Changing a minibinder against an Enterobacteriaceae prophage protein, one candidate at a time

Our target is a prophage protein from Enterobacteriaceae, and the sequence shown may be only one of its domains: MPMKFDEILKQRDKYHADNMETMNINDYRAFLETGALIEKDRHGFVRCALSGEMLAVNPEQIDALIEFLKGIRD

The binder we started from is an 87-residue minibinder: SELTDAELIVIVDSWGAHLTERFEKFVKKRSGRAARVARERFKNILRYLEMIKRNISKFTPRRVFILLTQTEKALERIMADAAAIDQ

A model of the two together, with the target as the first chain:
């Protein structure tokens, strides 16, 4: 039942699944919607999904983060 | 043919077992402090793999492999940081 690791790597190579930079916007939206990049935990804290590090813990901090992101997109 | 959701679940479980084996071999060589920090961070990787499985129907195979690659990079970071603590 378990797949051997070298077989998993061959499957990964088949799909060219290497990084965020080649991700299309539909992939990126799917990751946002599922909490795969940023998640809100059971306490309402916004965290980096992979590391678990907190990014914002209340609405004021969330609003500040939103404004920061708006500022750097240009 | 394309991988099914059931096949992807098996892949995620096998990947997690592999990452766990790598991590346990590494962490038993660390000081108690470095090991404690690394183990807490590794729990987040395991939780992340569970998130992938819960959302498996929302991902294409390519998307699943992108996320698995991120977990490998995260493990490498955990190990590098733990080694730096021990010098």
């Amino acid at each position: 039942m378990p797949m051997k690791f070298d077989e998993i790597l061959k499957q990964r190579d088949k799909y060219h699944a290497d990084n965020m930079e080649t991700m299309n916007i539909n992939d990126y939206r799917a990751f946002l919607e599922t909490g795969a990049l940023i998640e809100k935990d059971r306490h309402g804290f916004v965290r980096c999904a992979l590391s678990g590090e907190m990014l914002a813990v209340n609405p004021e901090q969330i609003d500040a983060l939103i404004e920061f992101l708006k500022g750097i997109r240009d | 043919s394309e991988l099914t959701d059931a096949e992807l679940i098996v892949i995620v479980d096998s990947w997690g077992a592999h990452l766990t084996e790598r991590f346990e071999k590494f962490v038993k060589k660390r000081s108690g402090r470095a090991a404690r920090v690394a183990r807490e961070r590794f729990k987040n990787i395991l939780r992340y793999l569970e998130m992938i499985k819960r959302n498996i129907s929302k991902f294409t195979p390519r998307r699943v492999f992108i996320l698995l690659t991120q977990t490998e990079k995260a493990l490498e970071r955990i190990m590098a940081d733990a080694a730096a603590i021990d010098q």

Whenever I speak of an effect on binding, I mean what a computer model predicted; the structures are modelled too, and nothing here was measured.

The first candidate carried I11T + W15I, two replacements on the binder's first helix. It was predicted to impair binding greatly, so the starting design remained the baseline. Ile11 had packed against target Met3 and Ile8, and Trp15 against target Phe5 and Ile8. Afterwards, Thr11 and Ile15 each touched only Ile8. Both new side chains are smaller, and the likely cost was lost nonpolar contact, though the pair doesn't tell us which replacement mattered more.

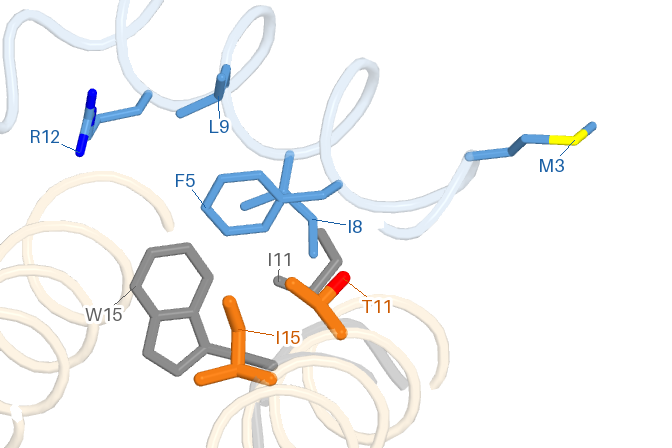
I11T + W15I, with the old side chains in gray, the new ones in orange, and target residues Met3, Phe5, Ile8, Leu9 and Arg12 in blue. Throughout, dashed lines are the polar contacts of just the one model drawn; the text counts only contacts that most of the models share.

Next came V10D, also on the first helix. This candidate was predicted to impair binding, and the baseline stood. Val10 had rested against target Pro2; Asp10 made only a glancing contact with target Met1. Nearby, the binder's Ser14 lost its hydrogen bond to the backbone of target Met3. A negative charge probably suits this nonpolar end of the target poorly.

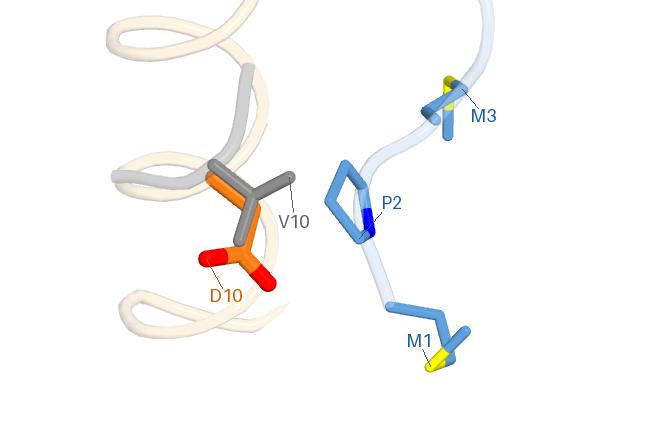
V10D beside target residues Met1, Pro2 and Met3.

We then moved to the third helix, with R63Q. This replacement was predicted to improve binding, and it became the new baseline. Arg63 had formed a salt bridge with target Asp27 and packed on Asp27, Ala30 and Phe31. Gln63 gave up the salt bridge and the Ala30 contact, but it made a hydrogen bond to Asp27 and still packed on Asp27 and Phe31. The contacts don't show why giving up a charge pair should help.

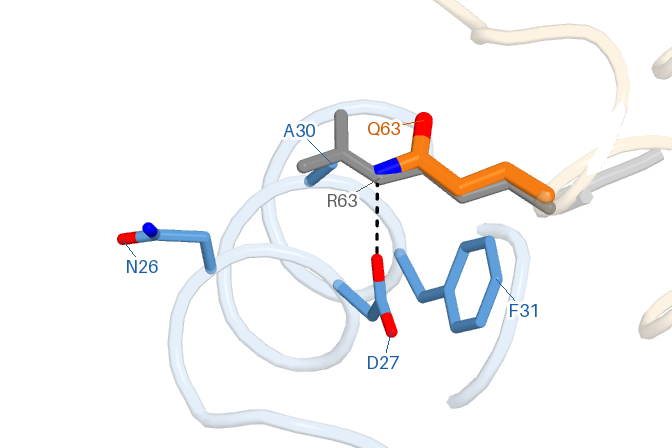
R63Q beside target residues Asn26, Asp27, Ala30 and Phe31.

On top of Gln63, a candidate combined L67I + T69S, both on the third helix. It was predicted to impair binding, and was not carried forward. Leu67 had packed on target Phe31 and Ala36; Ile67 kept only Phe31. Ser69, for its part, gained a hydrogen bond to target Arg12 and packed on target Asp18, where Thr69 had made only slight contact with either. The lost Ala36 contact may have outweighed those gains, but the two replacements were never separated.

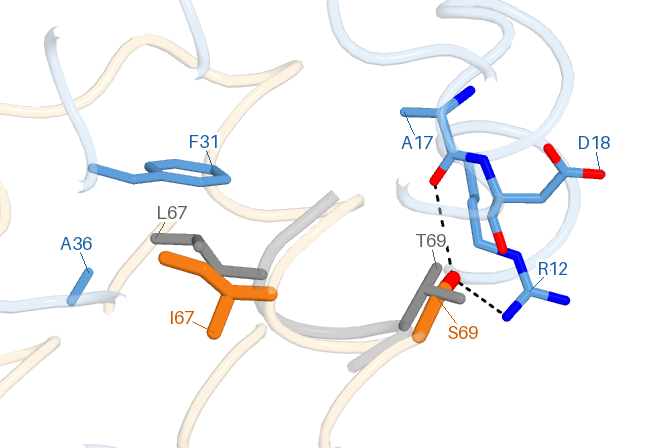
L67I + T69S beside target residues Arg12, Ala17, Asp18, Phe31 and Ala36.

F59L + R62M followed, one in the loop before the third helix and one near that helix's start. Together they were predicted to impair binding, leaving the baseline unchanged. Phe59 had covered target Phe31 and Thr34, and Leu59 reached only Phe31. Arg62 had packed on target Tyr15 and paired with the negative charge of Asp27; Met62 touched Ala17 instead. Losing that charge pair is a plausible cause, but the smaller residue at 59 could equally have contributed.

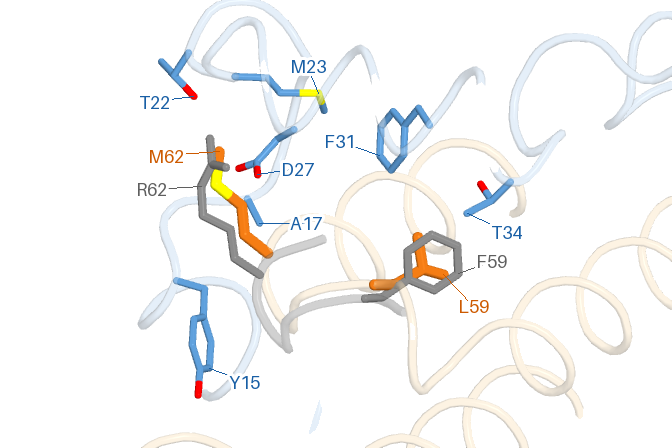
F59L + R62M beside target residues Tyr15, Ala17, Thr22, Met23, Asp27, Phe31 and Thr34.

The next candidate, T71Y, put an aromatic ring further along the third helix. It was predicted to impair binding greatly, and the baseline held. Thr71 had only brushed target Leu50. Tyr71 packed on Leu50 and formed a hydrogen bond to the backbone of target Ala36. But the binder's own Tyr48 lost its hydrogen bond to that backbone, along with its packing on Ala36 and Leu50, and turned up against target Glu39. The bulky newcomer probably displaced a better-placed tyrosine.

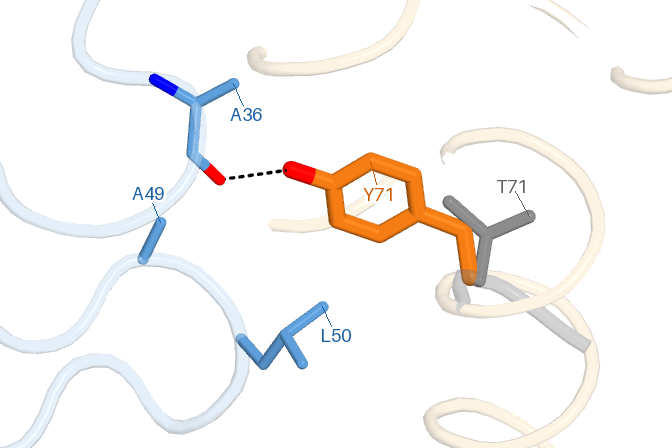
T71Y beside target residues Ala36, Ala49 and Leu50.

Back on the first two helices, we had V10T + R47E. This pair was predicted to leave binding about the same, so it was not adopted. Thr10 still packed on target Pro2, as Val10 had. Arg47 had made a salt bridge with target Glu39, while Glu47 had no steady contact with the target. Ser14 again lost its hydrogen bond to the Met3 backbone. Thr10 is polar but uncharged, which may be why it was tolerated better than Asp10. The contacts don't explain why losing the salt bridge carried no visible penalty.

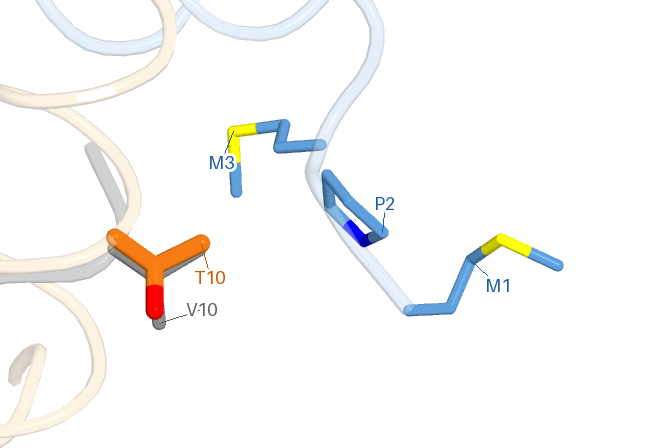
V10T beside target residues Met1, Pro2 and Met3.

E2D was a small replacement in the loop at the binder's start. It was predicted to make no real difference to binding, and the baseline stayed put. Glu2 had formed a hydrogen bond to target Tyr15, and so did Asp2. The neighboring Leu3 added a hydrogen bond from its own backbone to Tyr15. With charge and bond both preserved, a similar result is unsurprising.

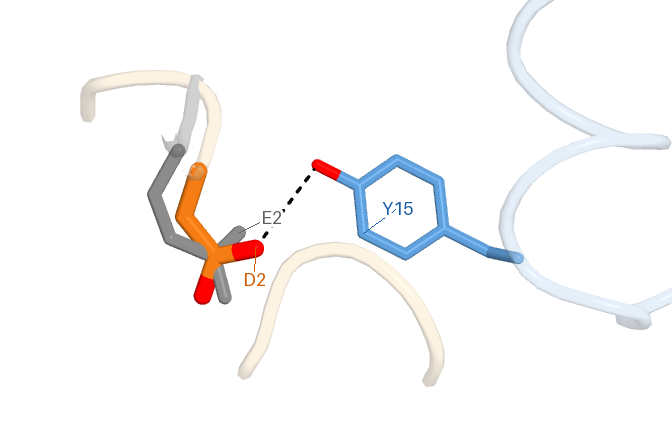
E2D beside target residue Tyr15.

With Q70Y, we returned to the third helix. Binding was predicted to be much the same as the baseline's, and the replacement was not kept. Gln70 had scarcely touched target Asn19 and Leu50, whereas Tyr70 packed on target Met20 and Leu50. Meanwhile, the binder's Asn44 exchanged its hydrogen bonds to the backbone of Ala49 and Leu50 for one to the backbone of Ser51. The added nonpolar contact may have been offset by that shift.

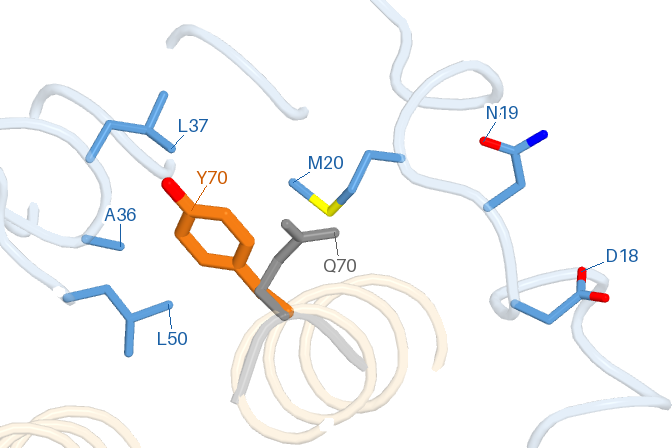
Q70Y beside target residues Asp18, Asn19, Met20, Ala36, Leu37 and Leu50.

The candidate S14M + K58Q changed the first and second helices together. It was predicted to leave binding essentially unaltered, and the baseline remained. Ser14 had made a hydrogen bond to the Met3 backbone; Met14 packed instead on target Met3, Lys4 and Ile8. Gln58 rested on target Thr34, just as Lys58 had. At position 14, nonpolar contact seems to have made up for the lost hydrogen bond.

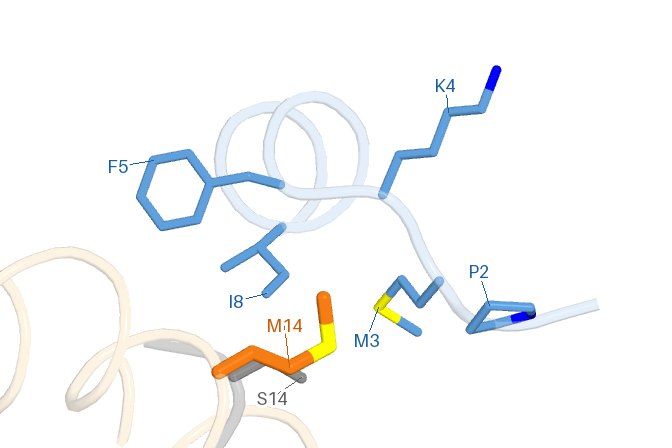
S14M beside target residues Pro2, Met3, Lys4, Phe5 and Ile8.

L67E revisited position 67 on its own. This candidate was predicted to impair binding greatly, and it was set aside. Leu67 had packed on target Phe31 and Ala36, but the model could not settle on a position for Glu67. Here the inference is simple: a charged side chain is a poor partner for a nonpolar patch.

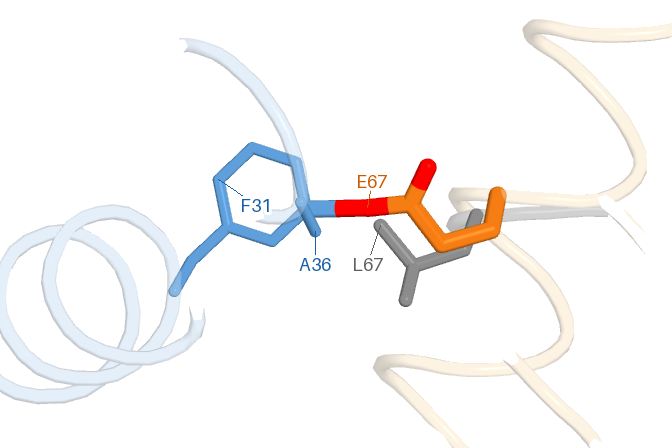
L67E beside target residues Phe31 and Ala36.

E2Y returned to the opening loop. Its predicted binding was about equal to the baseline's, so nothing was carried forward. The hydrogen bond from Glu2 to target Tyr15 disappeared, and Tyr2 made only a faint contact with that residue. Since losing the bond cost nothing visible, it probably contributes little.

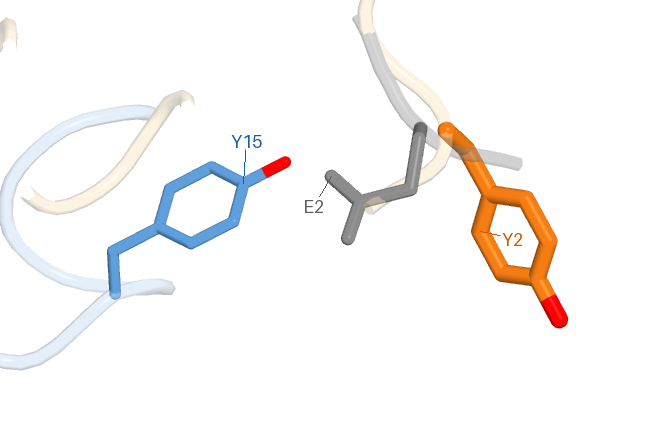
E2Y beside target residue Tyr15.

R62W + I66R exchanged characters on the third helix, with a charge leaving one position and arriving at another. The pair was predicted to impair binding, and the baseline was retained. Trp62 lost Arg62's salt bridge with Asp27 and its packing on Tyr15, touching target Ala17 and Met23 instead. Ile66 had packed on Phe31; Arg66 lay against Met20 and Phe31. The missing charge pair at 62 may be to blame, but so may the new charge at 66.

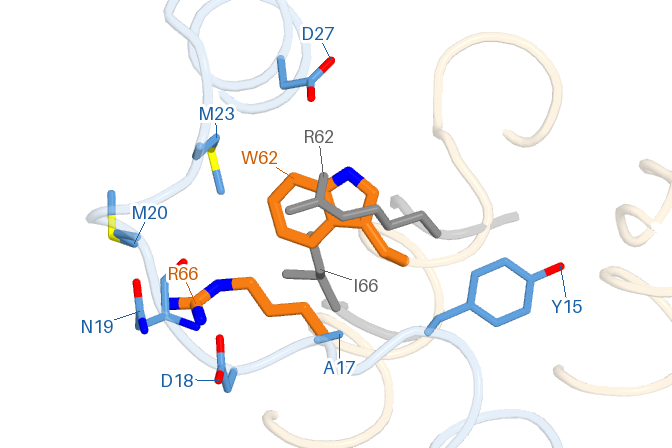
R62W + I66R beside target residues Tyr15, Ala17, Asp18, Asn19, Met20, Met23 and Asp27.

R62K then tested position 62 alone. It was predicted to bind about as well as the baseline, which stayed in place. Lys62 lost the packing on Tyr15 but kept the salt bridge with Asp27. That suggests the positive charge matters more here than the exact side chain.

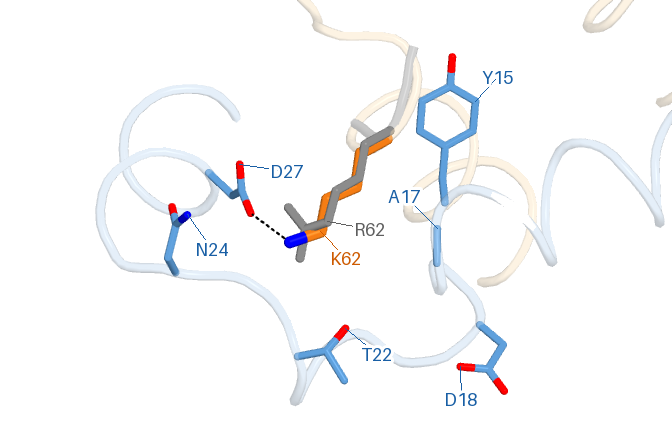
R62K beside target residues Tyr15, Ala17, Asp18, Thr22, Asn24 and Asp27.

Next, Q63Y changed the glutamine we had adopted earlier. It was predicted to impair binding greatly, and Gln63 stayed. Tyr63 packed on target Met23 and Phe31, but lost Gln63's hydrogen bond to Asp27 and its packing there. Asn44 also lost its hydrogen bonds to the backbone of Ala49 and Leu50. A bulky aromatic ring was probably a poor substitute for a compact polar side chain beside Asp27.

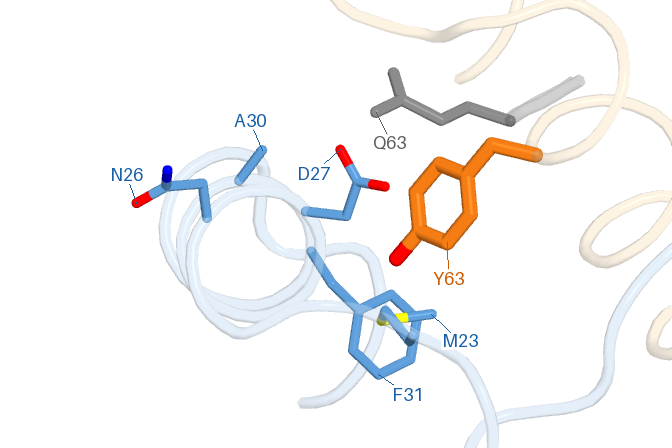
Q63Y beside target residues Met23, Asn26, Asp27, Ala30 and Phe31.

L67F kept position 67 nonpolar but made it aromatic. It was predicted to impair binding, so Leu67 remained. Phe67 touched the same two target residues, Phe31 and Ala36. Around it, Ile66 moved from Phe31 to Met20, and Asn44 lost its two backbone hydrogen bonds. The larger ring probably disturbed its surroundings.

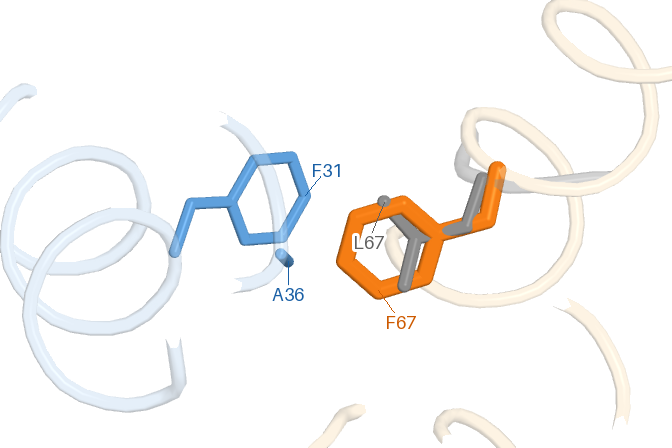
L67F beside target residues Phe31 and Ala36.

I66M + Q70M placed two methionines on the third helix. This candidate was predicted to improve binding, and it became the new baseline, with Gln63 retained. Ile66 had packed on Phe31 alone, while Met66 reached Ala17, Met20, Met23 and Phe31. Met70 packed on Met20 and Leu50, which Gln70 had not done. The wider nonpolar contact probably helped, although the two contributions were not separated.

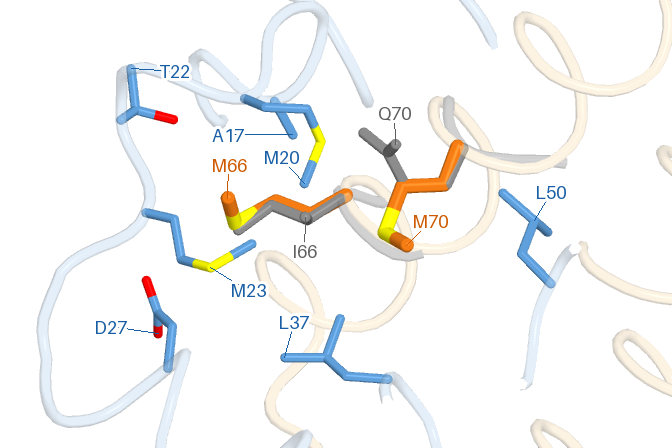
I66M + Q70M beside target residues Ala17, Met20, Thr22, Met23, Asp27, Leu37 and Leu50.

From there, a candidate tried R62I + M70V. It was predicted to impair binding greatly, and the baseline was kept. Ile62 packed on target Tyr15, Ala17 and Asp18 but had no charge to pair with Asp27. Val70 held on to Leu50 and lost Met20. Both the missing charge and the shorter side chain are reasonable suspects.

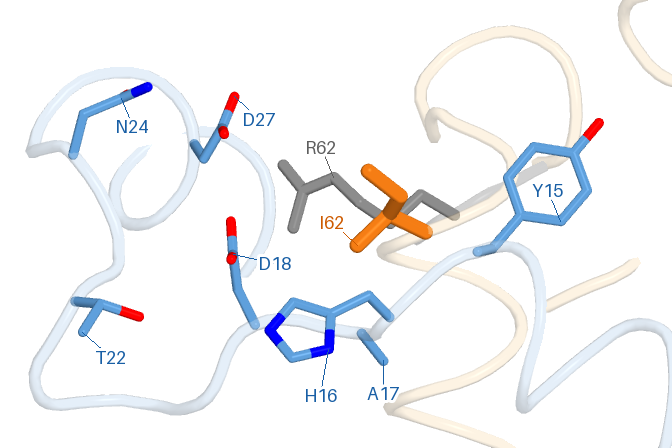
R62I beside target residues Tyr15, His16, Ala17, Asp18, Thr22, Asn24 and Asp27.

E7Q + F65L joined a first-helix replacement to one on the third. Binding was predicted to be about the same, so the baseline was unchanged. Neither Glu7 nor Gln7 had steady contact with the target. Leu65 kept Phe65's packing on target Gln11 and Tyr15 but lost Arg12. Leu3 gained contacts with Gln11 and Tyr15, which may have compensated.

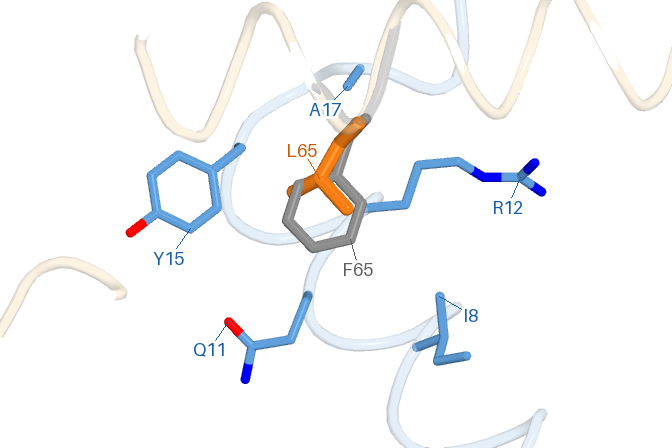
F65L beside target residues Ile8, Gln11, Arg12, Tyr15 and Ala17.

That leaves the I66M + Q70M candidate as the overall best. It differs from the start by R63Q, I66M and Q70M, and is predicted to bind far better than the starting design: SELTDAELIVIVDSWGAHLTERFEKFVKKRSGRAARVARERFKNILRYLEMIKRNISKFTPRQVFMLLTMTEKALERIMADAAAIDQ

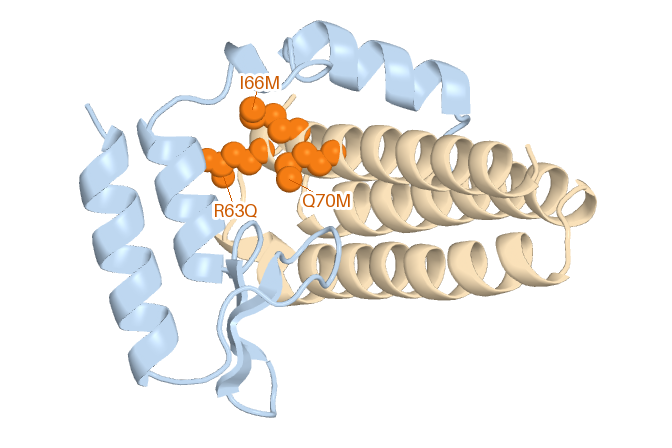
The whole final complex, with the target in pale blue, the binder in pale orange, and side chains that differ from the start as orange spheres.

So what does this target seem to want from a binder? The predictions favor a nonpolar third-helix face, with leucine at 67 against Phe31 and Ala36. Glutamate and phenylalanine there both fared worse, as did isoleucine when paired with T69S. They also favor methionines at 66 and 70, at least as a pair; tyrosine alone at 70 changed little. Near Asp27, they favor glutamine at 63 over arginine or tyrosine, and a positive charge at 62. Lysine served there about as well as arginine, while every uncharged residue tried at 62 came with a second replacement, so that lesson is less certain.

On the first helix, the predictions favor keeping the large nonpolar pair Ile11 and Trp15 against the target's Met3, Phe5 and Ile8, and avoiding a negative charge at 10. They also advise against tyrosine at 71, where it disturbed Tyr48. Position 2 looks forgiving. Positions 14, 47, 58 and 65 may be too, but each was tested only alongside another replacement.